Interviewer: The target is thioredoxin-1 from an unclassified Cellulomonas, a member of a family of small redox proteins. The binder is an 88-residue minibinder.

Target sequence: MTDAPAVGTVIEAGDSTFRGLVLEASGPVLVDFSAAWCAPCRLVEPLLAEIAATYRGRVRVVRVDTDAHPATAAAFGVVSIPTLYVFSSGEVIRTAIGARPKPELVALIEDVLAAR

Starting binder sequence: NSESSSSADREFERGMKAIREFLRRKIFRGEPFTVSEVIAAIMEVLELIRRQAERGNEKNLAYLLRMLQLLIRLLMAVIEEEEEEARQ

This is the structural model for those sequences.
Amino acid sequence: MTDAPAVGTVIEAGDSTFRGLVLEASGPVLVDFSAAWCAPCRLVEPLLAEIAATYRGRVRVVRVDTDAHPATAAAFGVVSIPTLYVFSSGEVIRTAIGARPKPELVALIEDVLAAR
Amino acid sequence: NSESSSSADREFERGMKAIREFLRRKIFRGEPFTVSEVIAAIMEVLELIRRQAERGNEKNLAYLLRMLQLLIRLLMAVIEEEEEEARQ
């Protein structure tokens, strides 16, 4: 059975959904902390969409708006945006601060998957 | 006199870890924040700001000021939620 939807997508998460979508996920989760006013965050958005499609079923991709969900940002020490964390089993295991090119993000994800 | 980076940074890290762990517990348990809880966290960050300012630690101070901004946004959201509930 093919996935429905057919393309993996970036999931929006917030203070009330972060636990289920990220902390309790069975596999690694790439989380982008961003905000609408953040111009560098716009550079990351299309990369996240590509990664979500490429790693469908292997890595969940989530975005958190830090203006709308300050508790989550504060809880994980996100003091600048964009910030990307990789979560595994409820723990932050990798970080990338600032807008990064796709090859760097892919390498970070592949390293996480290889370590499993 | 102990090594400054080990002592001062450990105090900063311990204080911030406690605040983050409190926030993470609320998120993990799905519990609503209260105004008094958020104000307590703000007061703890303000005390850390005072101590880091006395030491001239600009990196830790910058971190704390951004954390303060996030906690103030959280406080505003909690207050707004309480006002919304009162209208219903």

How does the starting design sit?

Designer: Everything here, structures and outcomes alike, is a computed prediction, not a measurement, and whether any of these designs really binds is unknown. In the model, the binder's helices 1 and 3 lie against a target helix rich in small residues, P70 to F76. From helix 1, L23 reaches the target's A74 and A75, while the R24 side chain hydrogen-bonds to the backbone of A75. From helix 3, L70 and L74 cover the alanines and P70, R73 forms a salt bridge with the target's D67, and Y63 rests on V79. Helix 2 stays away from the target.

Interviewer: The first round pairs R to S at position 29 with A to M at position 77. What do the old residues do?

Designer: R29, near the end of helix 1, makes a backbone hydrogen bond to the target's R19. A77, late in helix 3, has no steady contact. The pair is predicted to be beneficial, so it becomes the parent sequence. S29 keeps only a faint touch on R19, but M77 now lies against P70. The longer, greasy side chain probably helps there, though the two mutations aren't separated.

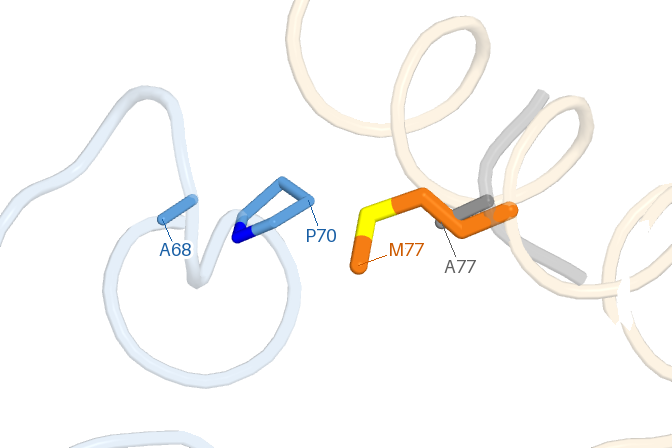
A to M at position 77, with the old side chain in gray, the new one in orange and the target's A68 and P70 in blue. Here and below, any dashes link polar atoms that lie close in one sampled model; the text follows the consensus of the predictions, so the two can differ.

Interviewer: Next come I to W at position 27, F to Y at position 33 and M to K at position 67.

Designer: In the parent sequence, I27 contacts the target's T72, F33 in the loop after helix 1 covers A71, and M67 on helix 3 meets A74. The calculation strongly disfavors the trio, and the parent sequence stays. The model no longer settles on a placement for the binder, so there are no new contacts to read. A charged lysine facing an alanine is a plausible problem, but the bulk of W27 could matter too.

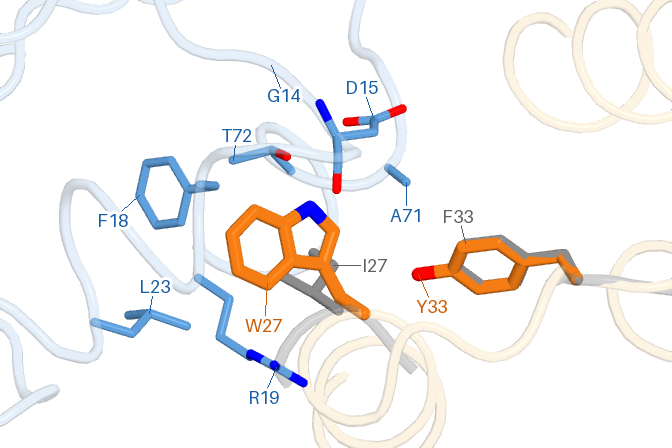
I to W at position 27 and F to Y at position 33, laid onto the earlier design's pose, with the target's G14, D15, F18, R19, L23, A71 and T72.

Interviewer: Now Y to F at position 63 and M to I at position 67, both on helix 3.

Designer: Y63 sits on the target's V79, and M67 on A74. This round is predicted to be neutral, and the parent sequence is kept. F63 holds V79 and adds G77, while I67 turns from A74 to V79. Both positions stay nonpolar or aromatic, which may be why little changes.

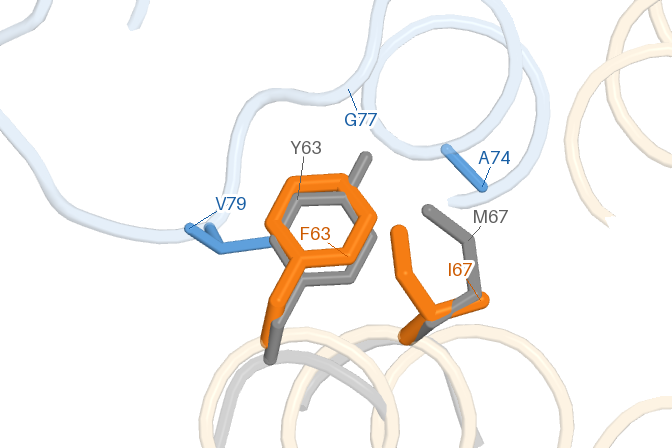
Y to F at position 63 and M to I at position 67, with the target's A74, G77 and V79.

Interviewer: What about N to K at position 60 and M to G at position 76?

Designer: Neither old residue has a steady contact with the target. The prediction barely moves: neutral, with no change of parent. The new residues don't reach the target either, which fits the result.

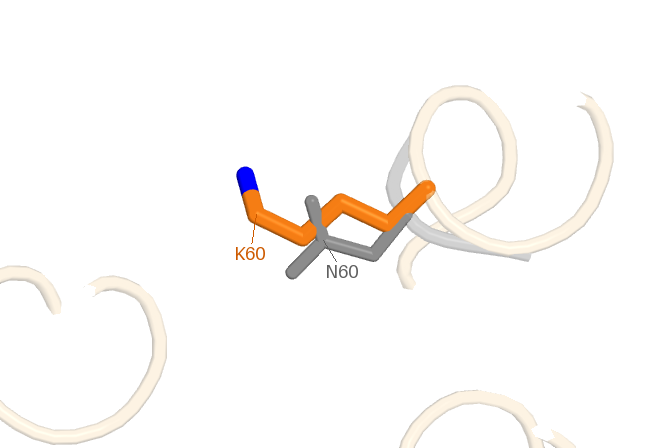
N to K at position 60, where no target residue is close enough to be drawn.

Interviewer: The next round has R to A at position 24, L to E at position 70 and L to M at position 71.

Designer: R24 hydrogen-bonds through its side chain to the backbone of the target's A75 and also covers A75 and F76. L70 rests on P70, A73 and A74, and L71 only grazes A74. Together the mutations are predicted to be highly deleterious, and they are dropped. The binder loses any dependable placement. E70 would put a charge against a nonpolar patch, and A24 is too short to replace the arginine; either could be responsible.

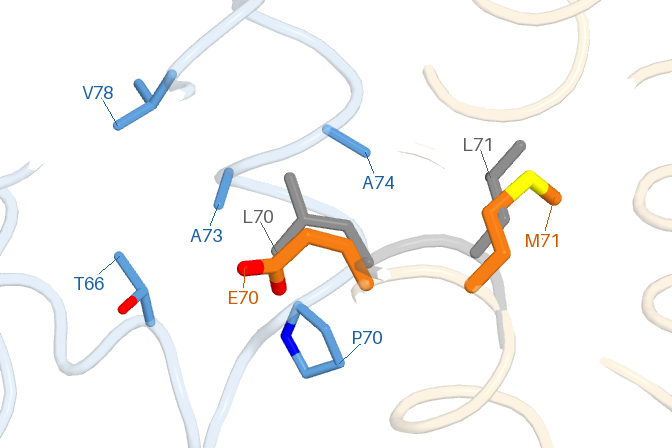
L to E at position 70 and L to M at position 71, with the target's T66, P70, A73, A74 and V78.

Interviewer: And N at both positions, R24 and L70?

Designer: The same two anchors are at stake: the hydrogen bond to A75 and the greasy contact with P70, A73 and A74. Again the calculation disfavors the change by a wide margin, and the parent sequence stands. No reliable pose remains. Asparagine is polar, a poor match for the surface under L70, but this pair can't say which loss weighs more.

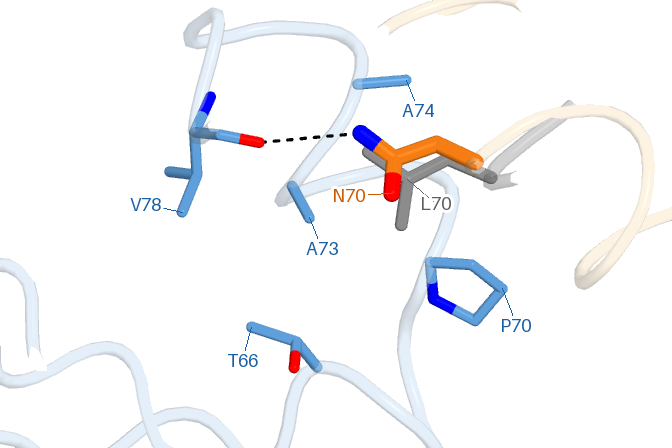
L to N at position 70, with the target's T66, P70, A73, A74 and V78.

Interviewer: Then R to Q at position 20, F to P at position 28 and L to M at position 70.

Designer: R20 lies on the target's A75. F28 packs against R19 and makes a backbone hydrogen bond to it. L70 has the contacts already described. The round comes out as strongly deleterious and isn't carried forward. Yet Q20 still meets A75, and M70 keeps A73 and A74, swapping P70 for V79. P28 keeps its packing on R19 but not the backbone hydrogen bond. Proline fits poorly inside a helix, so it is a reasonable suspect, not a proven one.

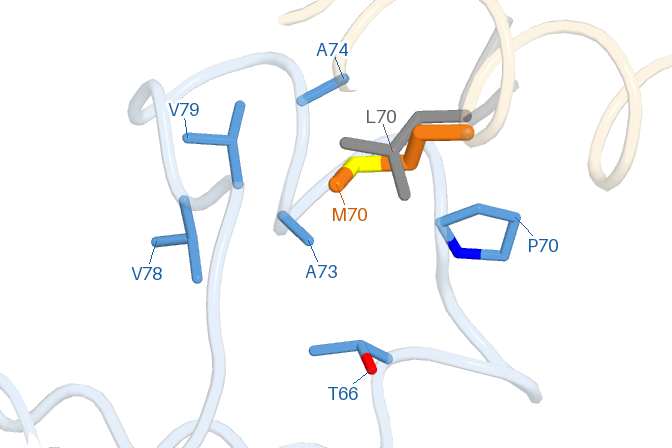
L to M at position 70, with the target's T66, P70, A73, A74, V78 and V79.

Interviewer: How about R to A at position 24 with L to F at position 70?

Designer: The hydrogen bond to A75 and the leucine's contacts are in play once more. The pair is predicted to be far worse than the parent sequence, which remains. F70 actually keeps all of the leucine's contacts and adds the target's T66, and the binder's F28 gains L23 of the target. A24, however, only brushes A75. The lost arginine contacts are the likelier cause, although a poor fit for the larger F70 can't be excluded.

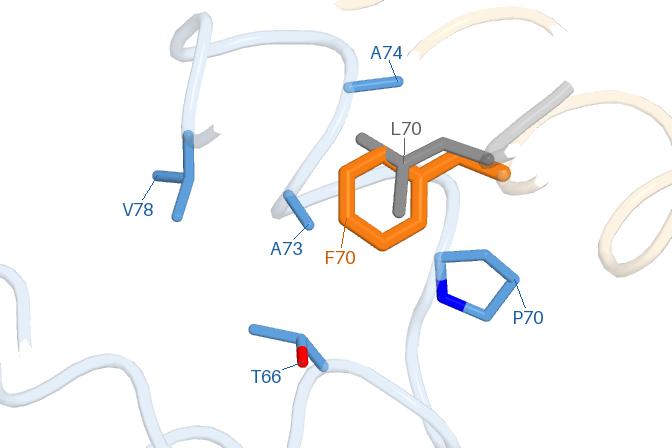
L to F at position 70, with the target's T66, P70, A73, A74 and V78.

Interviewer: Now E to S at position 21, R to K at position 51 and E to K at position 80, one on each helix.

Designer: None of the three old residues steadily contacts the target. The outcome is neutral, and the parent sequence doesn't change. The replacements make no contact either, so these positions seem to lie outside the interface.

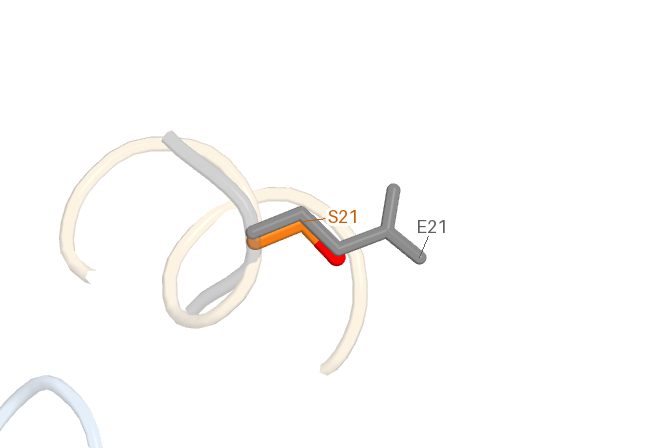
E to S at position 21, where no target residue is close enough to be drawn.

Interviewer: R to H at position 24 comes with L to N at position 71.

Designer: R24 holds A75 and F76, while L71 scarcely meets A74. This too is predicted to be severely deleterious, and the parent sequence is retained. The model finds no trustworthy pose. Histidine is shorter than arginine and may not restore its contacts, but N71 also swaps a greasy residue for a polar one, so the blame is shared.

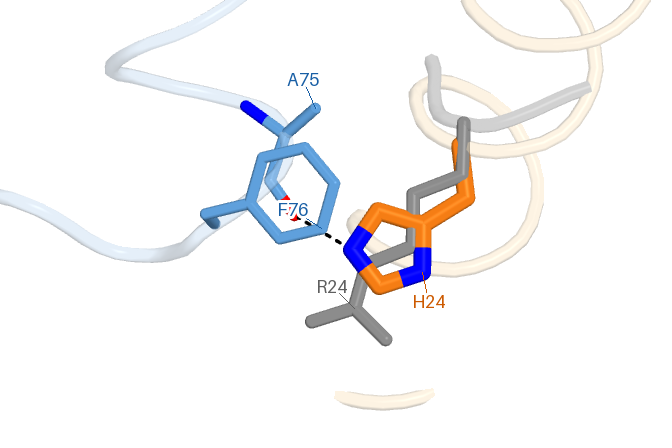
R to H at position 24, with the target's A75 and F76.

Interviewer: Next, R to S at position 20, F to W at position 33 and L to F at position 70.

Designer: Those residues touch A75, A71, and the group P70, A73 and A74, respectively. The calculation disfavors the trio heavily, so it is set aside. With no settled pose, the contacts don't explain the result. Serine is much smaller than arginine, while W33 and F70 are larger than what they replace, so a misfit at any of them is possible.

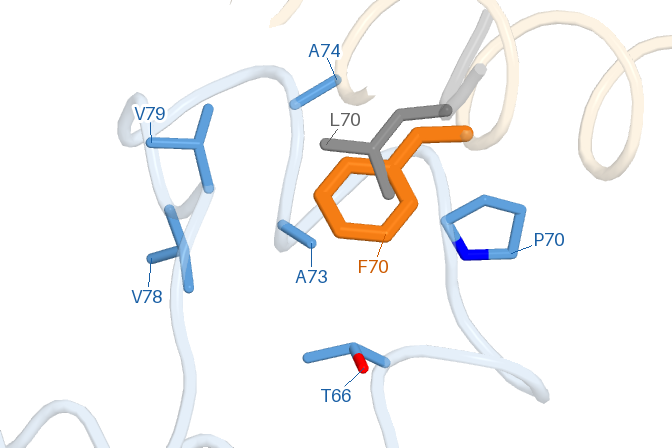
L to F at position 70, with the target's T66, P70, A73, A74, V78 and V79.

Interviewer: R to K at position 20 and M to D at position 77?

Designer: R20 meets the target's A75, and M77 lies on P70. The pair is predicted to be neutral, and the parent sequence stays. K20 holds A75 just as before. D77 is reduced to a light touch on A68 and P70, which suggests that the methionine's contact is not essential.

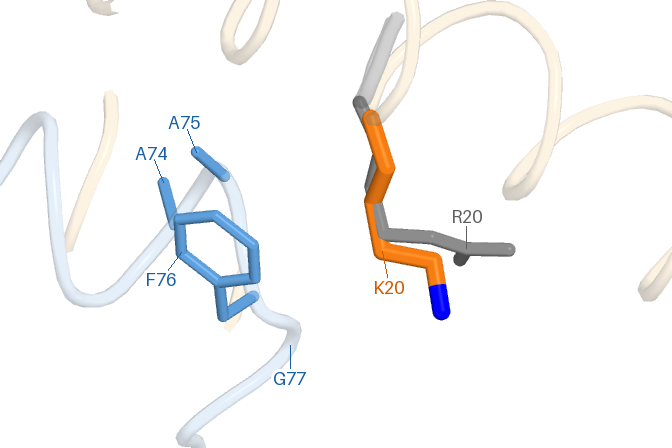
R to K at position 20, with the target's A74, A75, F76 and G77.

Interviewer: What of R to E at position 24 and R to N at position 73?

Designer: R24 has its hydrogen bond to the A75 backbone, and R73 reaches both D67 and P70 of the target. The result is a large predicted loss, and neither mutation is kept. E24 still covers A75 and F76, but without the hydrogen bond; N73 keeps P70 and loses D67. Both mutations remove a positive charge, and at 73 that charge faces an acidic residue, which may be part of the cost.

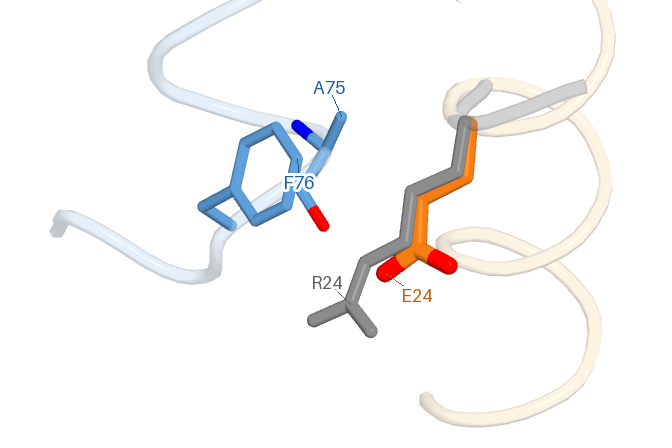
R to E at position 24, with the target's A75 and F76.

Interviewer: Now R to M at position 20, together with Y to F at position 63.

Designer: R20 rests on A75, and Y63 on V79. This round is favored by the calculation, a plain gain, and it becomes the new parent sequence. M20 covers A75 and adds F76; F63 covers V79 and adds G77. Greasier side chains probably suit this nonpolar surface. F63 was neutral earlier beside I67, so M20 may matter more, but no round isolates it.

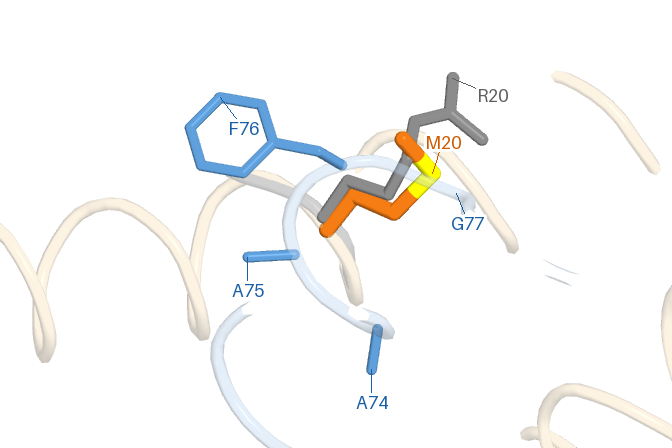
R to M at position 20, with the target's A74, A75, F76 and G77.

Interviewer: Then W at two places, replacing F63 and R73.

Designer: F63 sits on the target's G77 and V79; R73 contacts P70 and forms the salt bridge with D67. The double mutation is predicted to be markedly deleterious, leaving the parent sequence in place. W63 retains both of its contacts. W73 keeps P70 but gives up D67, and M67 of the binder loses V79. Tryptophan carries no charge to pair with D67, a likely part of the loss.

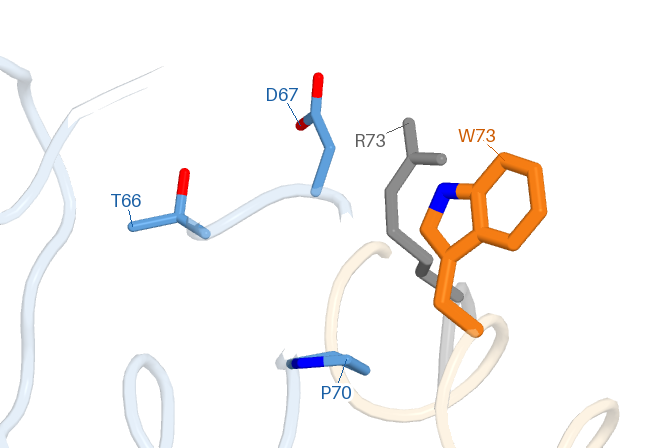
R to W at position 73, with the target's T66, D67 and P70.

Interviewer: A to S at position 8, F to R at position 28 and R to K at position 66?

Designer: A8 contacts nothing steadily. F28 packs on the target's R19 and bonds to it through its backbone. R66 covers V79 and hydrogen-bonds to its backbone. The trio is predicted to be beneficial and is carried forward. R28 keeps the backbone bond, and its side chain gains a hydrogen bond to the backbone of G90. S29 also regains a backbone bond to R19. Against that, K66 keeps only its packing, and I27 loses T72. The new bond at G90 is a plausible source of the gain, though it isn't tested alone.

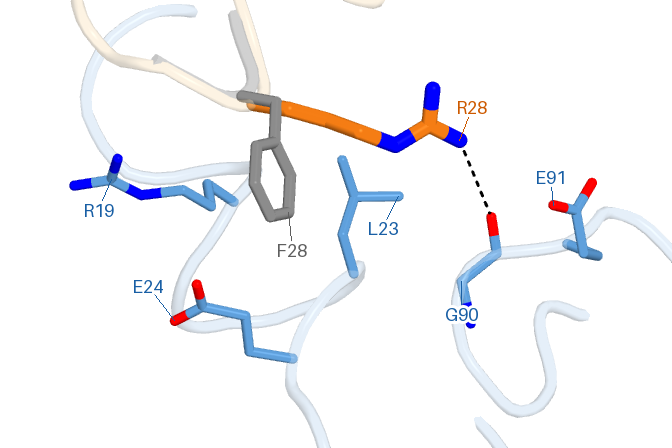
F to R at position 28, with the target's R19, L23, E24, G90 and E91.

Interviewer: Which design stands at the end?

Designer: This one, the parent sequence after that round, predicted to be far better than the start. It carries S8, M20, R28, S29, F63, K66 and M77.

Final binder sequence: NSESSSSSDREFERGMKAIMEFLRRKIRSGEPFTVSEVIAAIMEVLELIRRQAERGNEKNLAFLLKMLQLLIRLLMMVIEEEEEEARQ

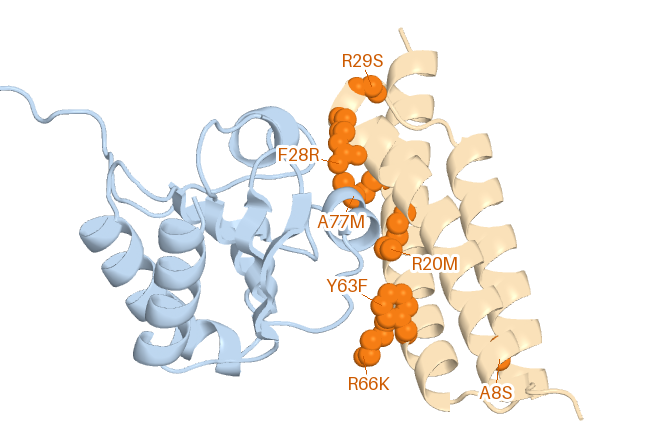
The whole final complex, with the target in pale blue, the binder in pale orange and the side chains that differ from the start as orange spheres.

Interviewer: So what does this target want from a binder?

Designer: The predictions favor a greasy face against the target's P70 to F76 helix, framed by a few well-placed arginines. Keep R24: A, N, H and E all appear only in strongly deleterious rounds, always with a partner mutation. Keep L70 as well; E, N, M and F fare equally badly in company, even where M or F preserves much of the contact. R73 should stay positive, facing D67, since N and W both lose that contact in failed rounds.

Position 20 accepts K, and M is in a favored round. Position 63 suits an aromatic residue, F or Y, with W unproven. At 67, M or I looks safe, while K is suspect. M77 is useful but replaceable. R28 looks promising for reaching G90, whereas proline there is best avoided. I27 and F33 are best left alone, because larger or more polar replacements occur only in failed rounds. Positions 21, 51, 60, 76 and 80 touch nothing and tolerate the changes tried, so they offer freedom but little predicted gain in binding.